Mutations in an antibody Fv modelled against Weissella acylphosphatase

The site on this acylphosphatase poses a mixed chemical problem: a glycine-rich loop offers mainly backbone, while its surroundings present basic side chains and a tryptophan. A binder must accommodate polar, charged and aromatic groups close together. All structures and mutational effects described here are computed, not measured.

Target sequence: MQQAVRMNVFGRVQGVGFRWAARQLAERLNIKGYVVNKDDGSVLIEAQGEQADLRKFMAQVEIGPSNGTKVHHVMISSLEVNPEHTVFKIY

Starting Fv: VH: QVQLKESGPDLVQPSQTLSLTCTVSGFLLTFYNVHWVRQPPGKGLEWVGTLWYDGDTDYNSALKSRLSISRDTSKNQVFLKLSSLETEDTAMYYCTRNPDQDDDYDALLYWGQGTSVTVSS VL: DIQMTQTTSSLSASLGDRVTFSCRASQDIENFLNWYQQKPDGTVKLLIFYASNLQSGVPSRFSGSGSGTDYSLTIANLEQEDFATYFCQQTYSQSWTFGSGTKLEIK

The two are predicted to dock like this:
């Protein structure tokens, strides 16, 4: 069953390889969507995939997907699934 | 212009503490990570440790018990202290900075010229 | 710690040749792999980041490839300035490690 979420990630999350690590994780878990740095220092992710894989993706993001990342807080909300998403992009 | 310059003593004795300074310009330490890398004569590169932009540190597991990295953001300086020196600590010491934040990858992009440290018995 | 193995300590090649450097990690490092060039005077330059991405300002004759535990750097059309030592580096773990380096010598 496909699900989609928006994650707003706060902490030491920019300039530490976060977006590259998130894409690698997404590709391994068949997650589609994108990741982008926000002007307030946070990272925004929109992620879509099979329920079990999406749960693994979210858990790894909260732990910190790269060794330099320190996540303080993640806000997660539901999104509608968009079947047109075919890859996971870095913006 | 991003610049990093290492400084400190070039000759120290075993059991003493090495104190090196990396003076930076062209960027703020609160926005970028600074890494220390060393190279013993005729050998390869060895990562020593990282000072993250939030002030936290990570150290090479083999050096961790003797190593301290800190900063003074008002002076644009990063400090390396390595205690209980051994002759095997003889090396060229470099400080480096990560890429610009828009690129957001873990790499050693900007390098200082290095400073030579000899630990003689 | 993750060991990075560059089995070949030196390579010899002629100007215009294609050369390939190998780097093997002791475990899957998920493309968290960089390549560096060190000139004889000691200066170090980032060439490739995240296994296959060319750093800005690096000539297009350089390329990186590989995944998992096996990675390669290739120089096509070797030029005089490419005479240097090449290091791989993993950033996957909390303790970063480099390979021992491969020196490129011109015949």
């Amino acid at each position: 069953m496909q699900q989609a979420v928006r994650m707003n990630v706060f902490g030491r999350v920019q300039g530490v390889g976060f977006r590259w690590a998130a894409r690698q994780l997404a590709e391994r878990l068949n997650i589609k969507g994108y990741v982008v740095n926000k002007d307030d220092g946070s990272v925004l992710i929109e992620a879509q995939g099979e329920q079990a894989d999406l749960r693994k993706f979210m858990a790894q993001v909260e732990i910190g997907p790269s060794n330099g990342t320190k996540v303080h807080h993640v806000m997660i909300s539901s999104l509608e699934v968009n079947p047109e998403h075919t890859v996971f992009k870095i913006y | 212009q991003v610049q990093l310059k290492e400084s400190g003593p070039d000759l120290v004795q075993p059991s003493q503490t090495l104190s090196l300074t990396c003076t930076v310009s062209g960027f703020l330490l609160t926005f970028y990570n600074v890494h220390w890398v060393r190279q013993p004569p005729g050998k390869g590169l060895e990562w020593v440790g990282t000072l993250w932009y939030d002030g936290d540190t990570d150290y090479n597991s083999a050096l961790k018990s003797r190593l301290s990295i800190s900063r003074d953001t008002s002076k644009n300086q990063v400090f390396l202290k390595l205690s209980s020196l051994e002759t095997e600590d003889t090396a060229m010491y470099y400080c480096t900075r990560n890429p610009d934040q828009d690129d957001d990858y873990d790499a050693l992009l900007y390098w200082g010229q290095g400073t030579s440290v000899t630990v003689s018995s | 710690d993750i060991q990075m193995t560059q089995t070949t300590s030196s390579l010899s090649a002629s100007l215009g040749d294609r050369v390939t450097f190998s780097c093997r990690a002791s475990q899957d490092i998920e493309n968290f792999l960089n390549w560096y060039q060190q000139k004889p005077d000691g200066t170090v330059k980032l060439l490739i980041f995240y296994a296959s991405n060319l750093q800005s300002g690096v000539p297009s004759r350089f390329s990186g490839s590989g995944s998992g535990t096996d990675y390669s750097l290739t120089i096509a059309n070797l030029e005089q300035e490419d005479f240097a030592t090449y290091f791989c580096q993993q950033t996957y773990s909390q303790s970063w490690t480099f390979g021992s380096g491969t020196k490129l010598e011109i015949k």

Binder residues are marked HC (heavy chain) or LC (light chain), and numbering is sequential along each chain. Initially, HC loops meet the target's R12, its V13–G17 loop and the helix beginning at F18, while LC faces target W20, A21, R28 and N67. Each mutant is compared with the parent sequence, the best design up to that point.

Following LC Y50W, the complex shows improved predicted binding. The tyrosine in CDR-L2 contacts only target W20, whereas tryptophan also reaches A21 and Q24, suggesting that the larger ring covers this helix better. LC N31 gains a hydrogen bond to target Q24, and LC F32 a contact with target S66. The mutation enters the parent sequence.

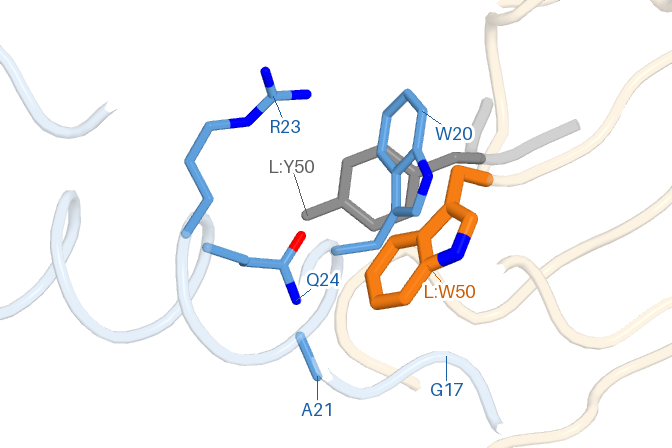
LC Y50W near target W20, A21 and Q24, with the old side chain gray, the new one orange and target residues blue. Only one of the repeated predictions is pictured each time, with dashes for its possible hydrogen bonds; a bond that most other predictions lack is treated as absent in the text.

Carrying HC D106Y/LC E30Y, the binder is greatly impaired in predicted binding and is discarded. In the parent, HC D106 grazes target V16 and G17, and LC E30 bonds to target Q24 and forms a salt bridge with R28. The mutant cannot be placed reliably, so its contacts offer no explanation.

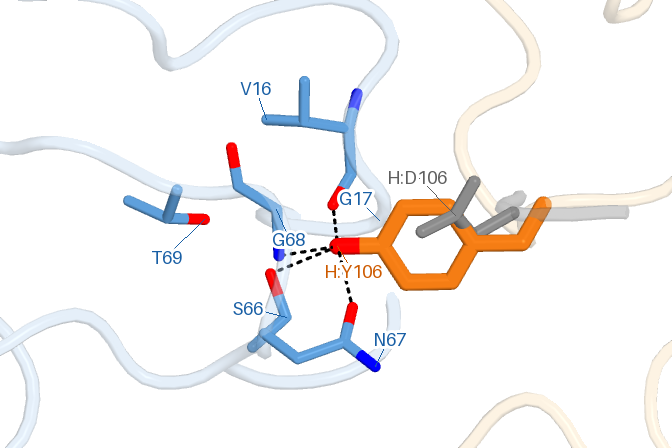
HC D106Y near target V16, G17 and G68.

The HC N33L/W52I mutant is predicted to bind far less strongly and is not kept. Leucine cannot reproduce the hydrogen bond from HC N33 to the target G15 backbone, and isoleucine lacks the flat ring that HC W52 lays against target R12, V16 and G68. Either loss could matter, but no dependable pose emerges.

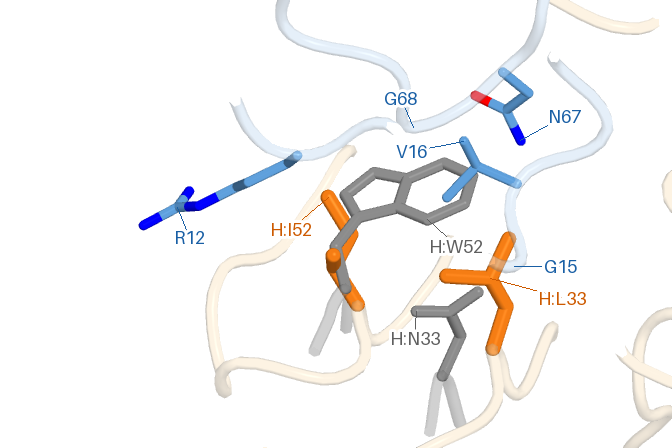
HC N33L/W52I near target R12, G15, V16 and G68.

Following HC W52F/LC E30Y/LC T91H, modelled binding improves, and all three mutations are carried forward. HC F52 keeps the tryptophan's contacts with a smaller ring. LC Y30 exchanges the salt bridge for packing against target Q24 and R28, and LC H91 makes a backbone hydrogen bond to target N67, which threonine only brushed. Elsewhere, HC Y105 gains packing against target W20, while contacts from HC Y53 to target V13, HC Q101 to target Q14 and LC N31 to target Q24 lapse. No single mutation can be credited.

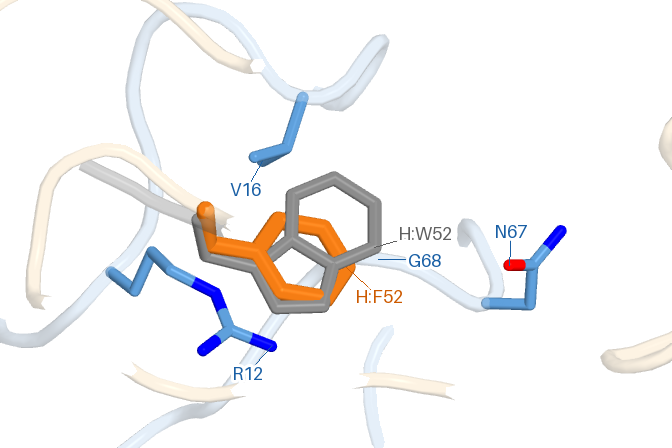
HC W52F near target R12, V16 and G68.

Carrying HC Y105A/LC Y30D/LC N31D, the binder is impaired in computed binding, so the parent stands. Alanine gives up the contact with target W20. LC D30 replaces ring packing with a salt bridge to target R28 and an extra hydrogen bond to Q24, while LC position 31 remains peripheral. The new polar contacts may not make up for two lost aromatic surfaces.

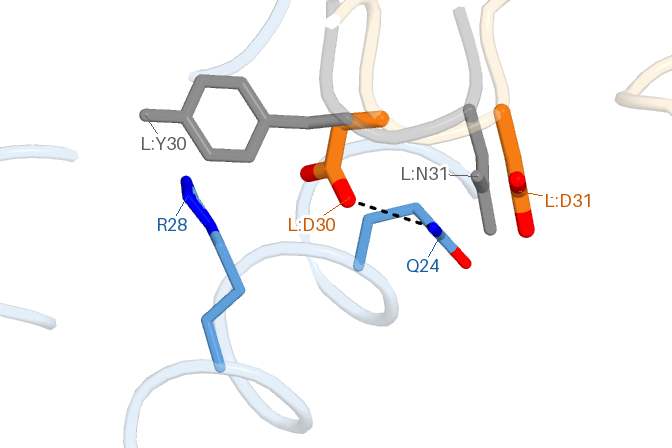
LC Y30D/N31D near target Q24 and R28.

The HC Y53E/HC D104L/LC Y92S mutant is expected to bind much less strongly, has no reliable pose and is dropped. In the parent, HC Y53 rests against target R12 and bonds to the Q14 backbone, and LC Y92 hardly reaches target N67. HC D104 bonds to the backbone of target G15, V16, G17 and R19 and pairs with the R19 side chain. Leucine can do neither, making it a plausible but unisolated cause.

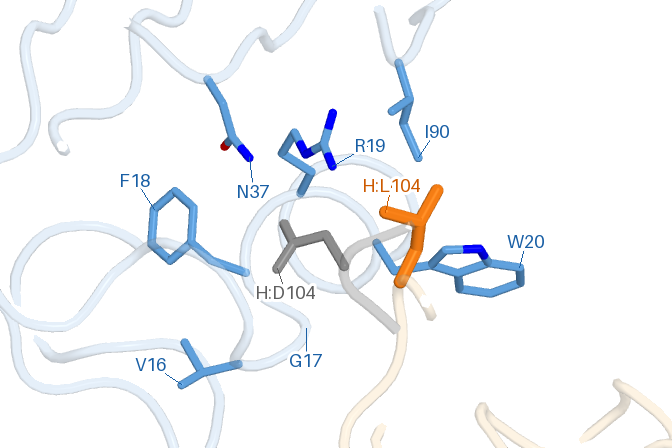
HC D104L near target V16, G17, F18 and R19.

Following HC Q101P/D106Y, the complex shows better predicted binding, and both CDR-H3 mutations join the parent. Two marginal residues become contacts: HC P101 lies against target G15 and makes backbone hydrogen bonds to R19 and N37, while HC Y106 covers target V16, G17 and G68. HC D104 adds contacts with target G15 and F18 but loses packing on R19, and HC Y53 regains its bond to target V13. Proline may stiffen the loop while tyrosine fills space beside it. HC D106Y and LC E30Y now coexist, so their earlier result apparently depended on the surrounding sequence.

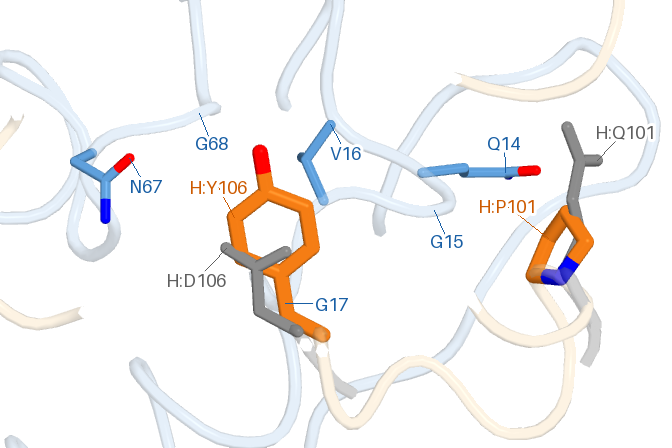
HC Q101P/D106Y near target G15, V16, G17 and G68.

Carrying HC Y53F/HC D104T/LC H91N, the binder is severely impaired in predicted binding and is set aside. Phenylalanine lacks the hydroxyl available for bonding to target V13 and Q14, and threonine lacks the charge that suits the G15–R19 backbone. LC H91 had bonded to target N67 through its backbone. Without a trustworthy pose, the three effects cannot be separated.

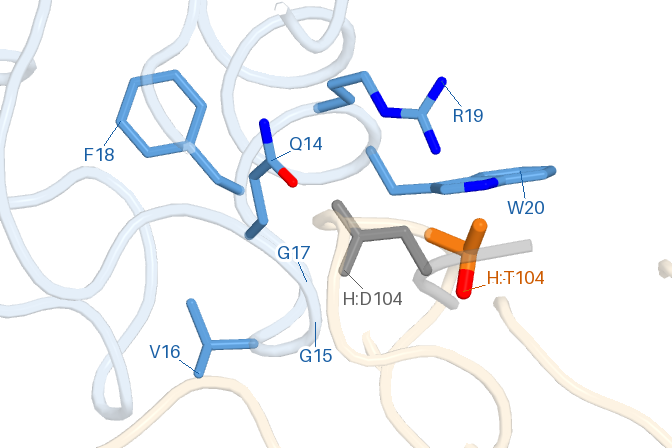
HC D104T near target G15–R19, with the mutant laid onto the parent's pose.

The HC L28S/LC Y92K mutant is predicted to bind about as strongly as the parent, which is retained. HC position 28 makes no stable contact with either side chain, and LC position 92 only skims target N67. HC P101 loses its packing on target G15 without evident cost.

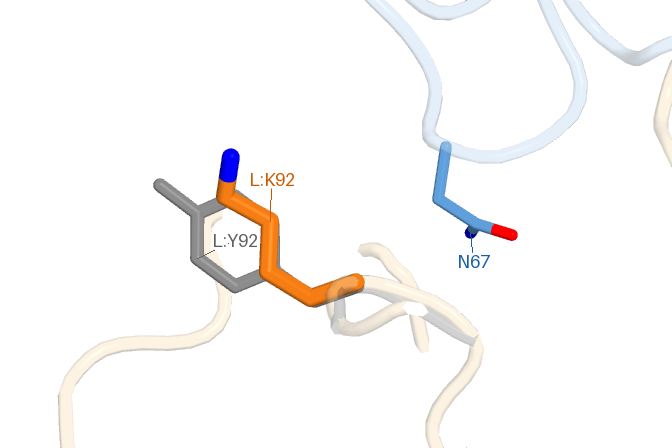
LC Y92K near target N67.

Following HC F31S, computed binding is essentially unchanged, and the mutation is not adopted. Neither residue at this CDR-H1 position engages the target steadily, which likely explains the tolerance, although HC P101 and D104 both lose packing on target G15.

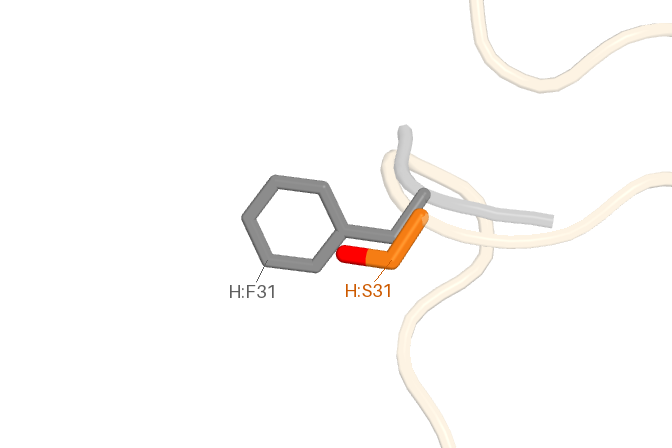
HC F31S, with no target residue close enough to be drawn.

Carrying HC N98E/LC Y92K, the binder is impaired in modelled binding, and the parent stays. HC N98 hydrogen-bonds to the target G15 backbone, which glutamate scarcely reaches, and packing from HC P101 to target G15 and HC Y106 to target G68 also disappears. LC K92 remains peripheral and was tolerated earlier, implicating the glutamate, which is longer than asparagine and cannot donate a hydrogen bond.

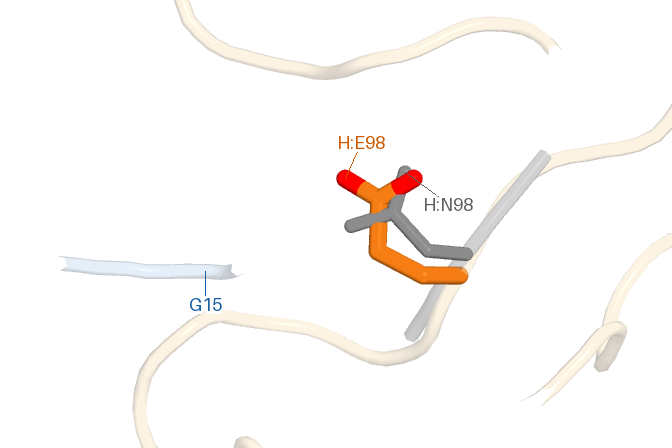
HC N98E near target G15.

The HC L28S/LC Q94K mutant is expected to bind much like the parent and does not replace it. HC S28 again makes no lasting contact. LC K94 forms a backbone hydrogen bond to target N67, which glutamine only grazed, but this brings no discernible benefit.

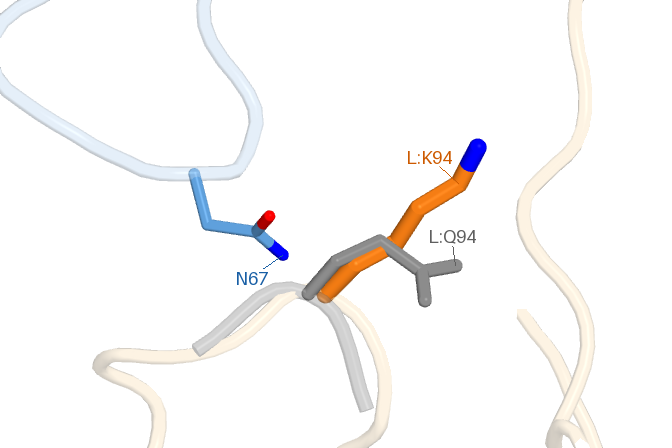
LC Q94K near target N67.

Following HC Y53F/HC D56L/LC Q94H, predicted binding falls sharply, and the mutant is rejected. Leucine removes the charge with which HC D56 bridges target R12 and K70, and HC position 53 again loses its hydroxyl. LC Q94 had little contact with target N67, so the CDR-H2 mutations are the likelier causes, though no reliable pose confirms this.

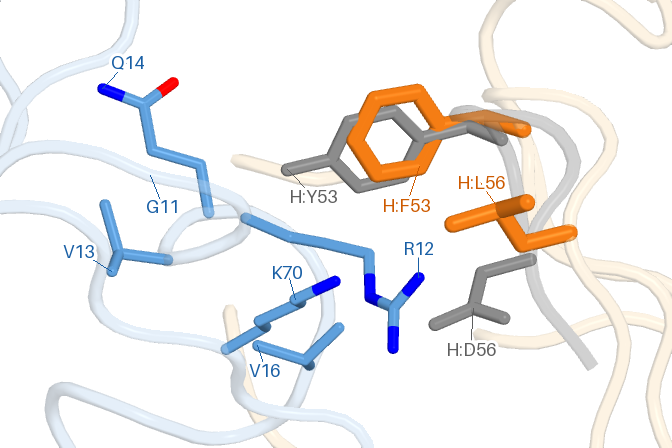
HC Y53F/D56L near target R12, V13, Q14 and K70.

Carrying LC Y92K alone, the binder is about unchanged in predicted binding, and the parent is kept. Lysine, like tyrosine, makes only glancing contact with target N67, and HC P101 again loses packing on target G15. This supports attributing the earlier decline to HC N98E.

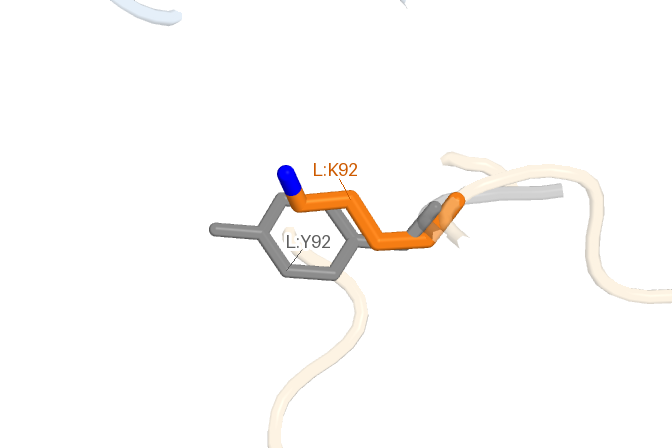
LC Y92K, with no target residue close enough to be drawn.

The HC D54E mutant is predicted to bind less strongly and is not carried forward. Glutamate still lies against target R12 but loses the aspartate's salt bridge, and the packing of HC P101 on target G15 lapses, as it does in tolerated mutants. With charge conserved, the extra methylene presumably misplaces the carboxylate.

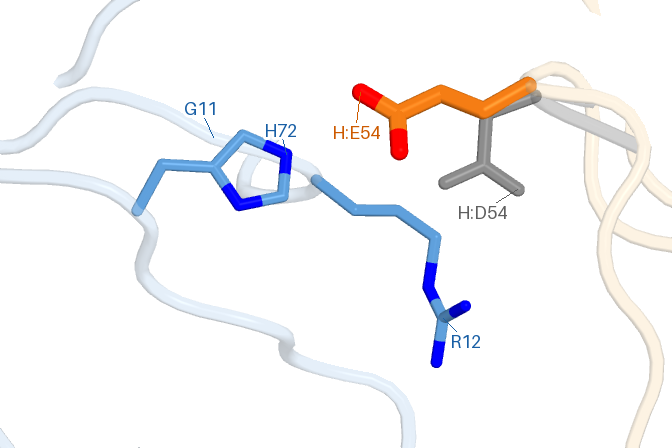
HC D54E near target R12.

Following HC D104N/LC Y30H, the complex shows greatly impaired predicted binding, and the parent remains. Of five hydrogen-bonded backbone partners, asparagine keeps only target G15, and the R19 salt bridge gives way to packing. LC H30 contacts target R28 but no longer Q24, and HC P101 and Y106 lose contacts with target G15 and G68, respectively. Since asparagine resembles aspartate in shape, the lost charge is the likely cause, although the histidine may contribute.

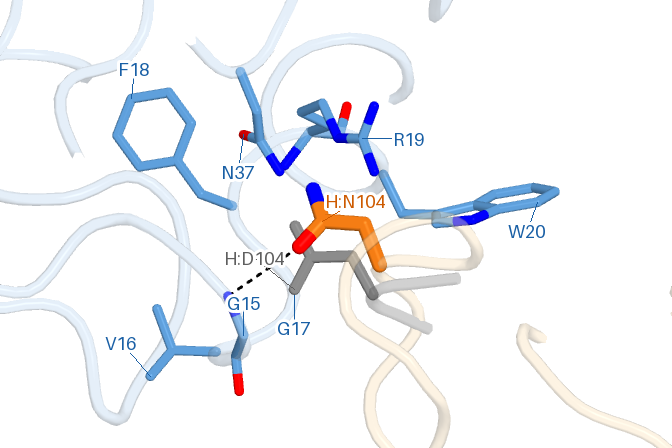
HC D104N near target G15–R19.

The best design overall carries HC W52F/Q101P/D106Y and LC E30Y/Y50W/T91H. It has a confidently modelled interface and is predicted to bind far better than the starting Fv.

Final Fv: VH: QVQLKESGPDLVQPSQTLSLTCTVSGFLLTFYNVHWVRQPPGKGLEWVGTLFYDGDTDYNSALKSRLSISRDTSKNQVFLKLSSLETEDTAMYYCTRNPDPDDDYYALLYWGQGTSVTVSS VL: DIQMTQTTSSLSASLGDRVTFSCRASQDIYNFLNWYQQKPDGTVKLLIFWASNLQSGVPSRFSGSGSGTDYSLTIANLEQEDFATYFCQQHYSQSWTFGSGTKLEIK

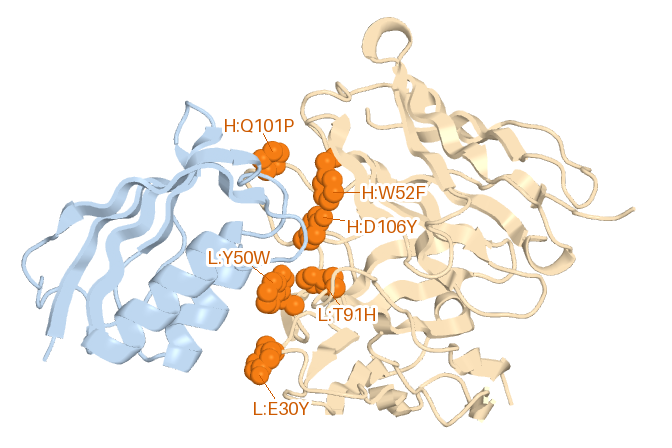
The final complex, with the target pale blue, the binder pale orange and side chains that differ from the start as orange spheres.

The predictions favor an aspartate at HC 104, bonded to the target G15–R19 backbone and paired with R19. Every mutant replacing it fares far worse, though each has other mutations too. They also favor aspartates at HC 54 and 56 facing target R12 and, for the latter, K70, along with HC N33, Y53 and N98 as polar partners for the target V13–G15 backbone.

Around this polar core, the predictions favor rings: tryptophan at LC 50 and tyrosine at HC 105 against target W20, tyrosine at LC 30 against target Q24 and R28, and HC F52, P101 and Y106 over the glycine-bearing loops. LC H91 and W96 hydrogen-bond to target N67. Of the adopted mutations, only LC Y50W is tested alone. The changes to avoid are neutralizing the core aspartates, substituting glutamate at HC 54 or 98, and stripping backbone-binding groups or aromatic contacts, while the substitutions tried at HC 28 and 31 and LC 92 and 94 offer no predicted gain.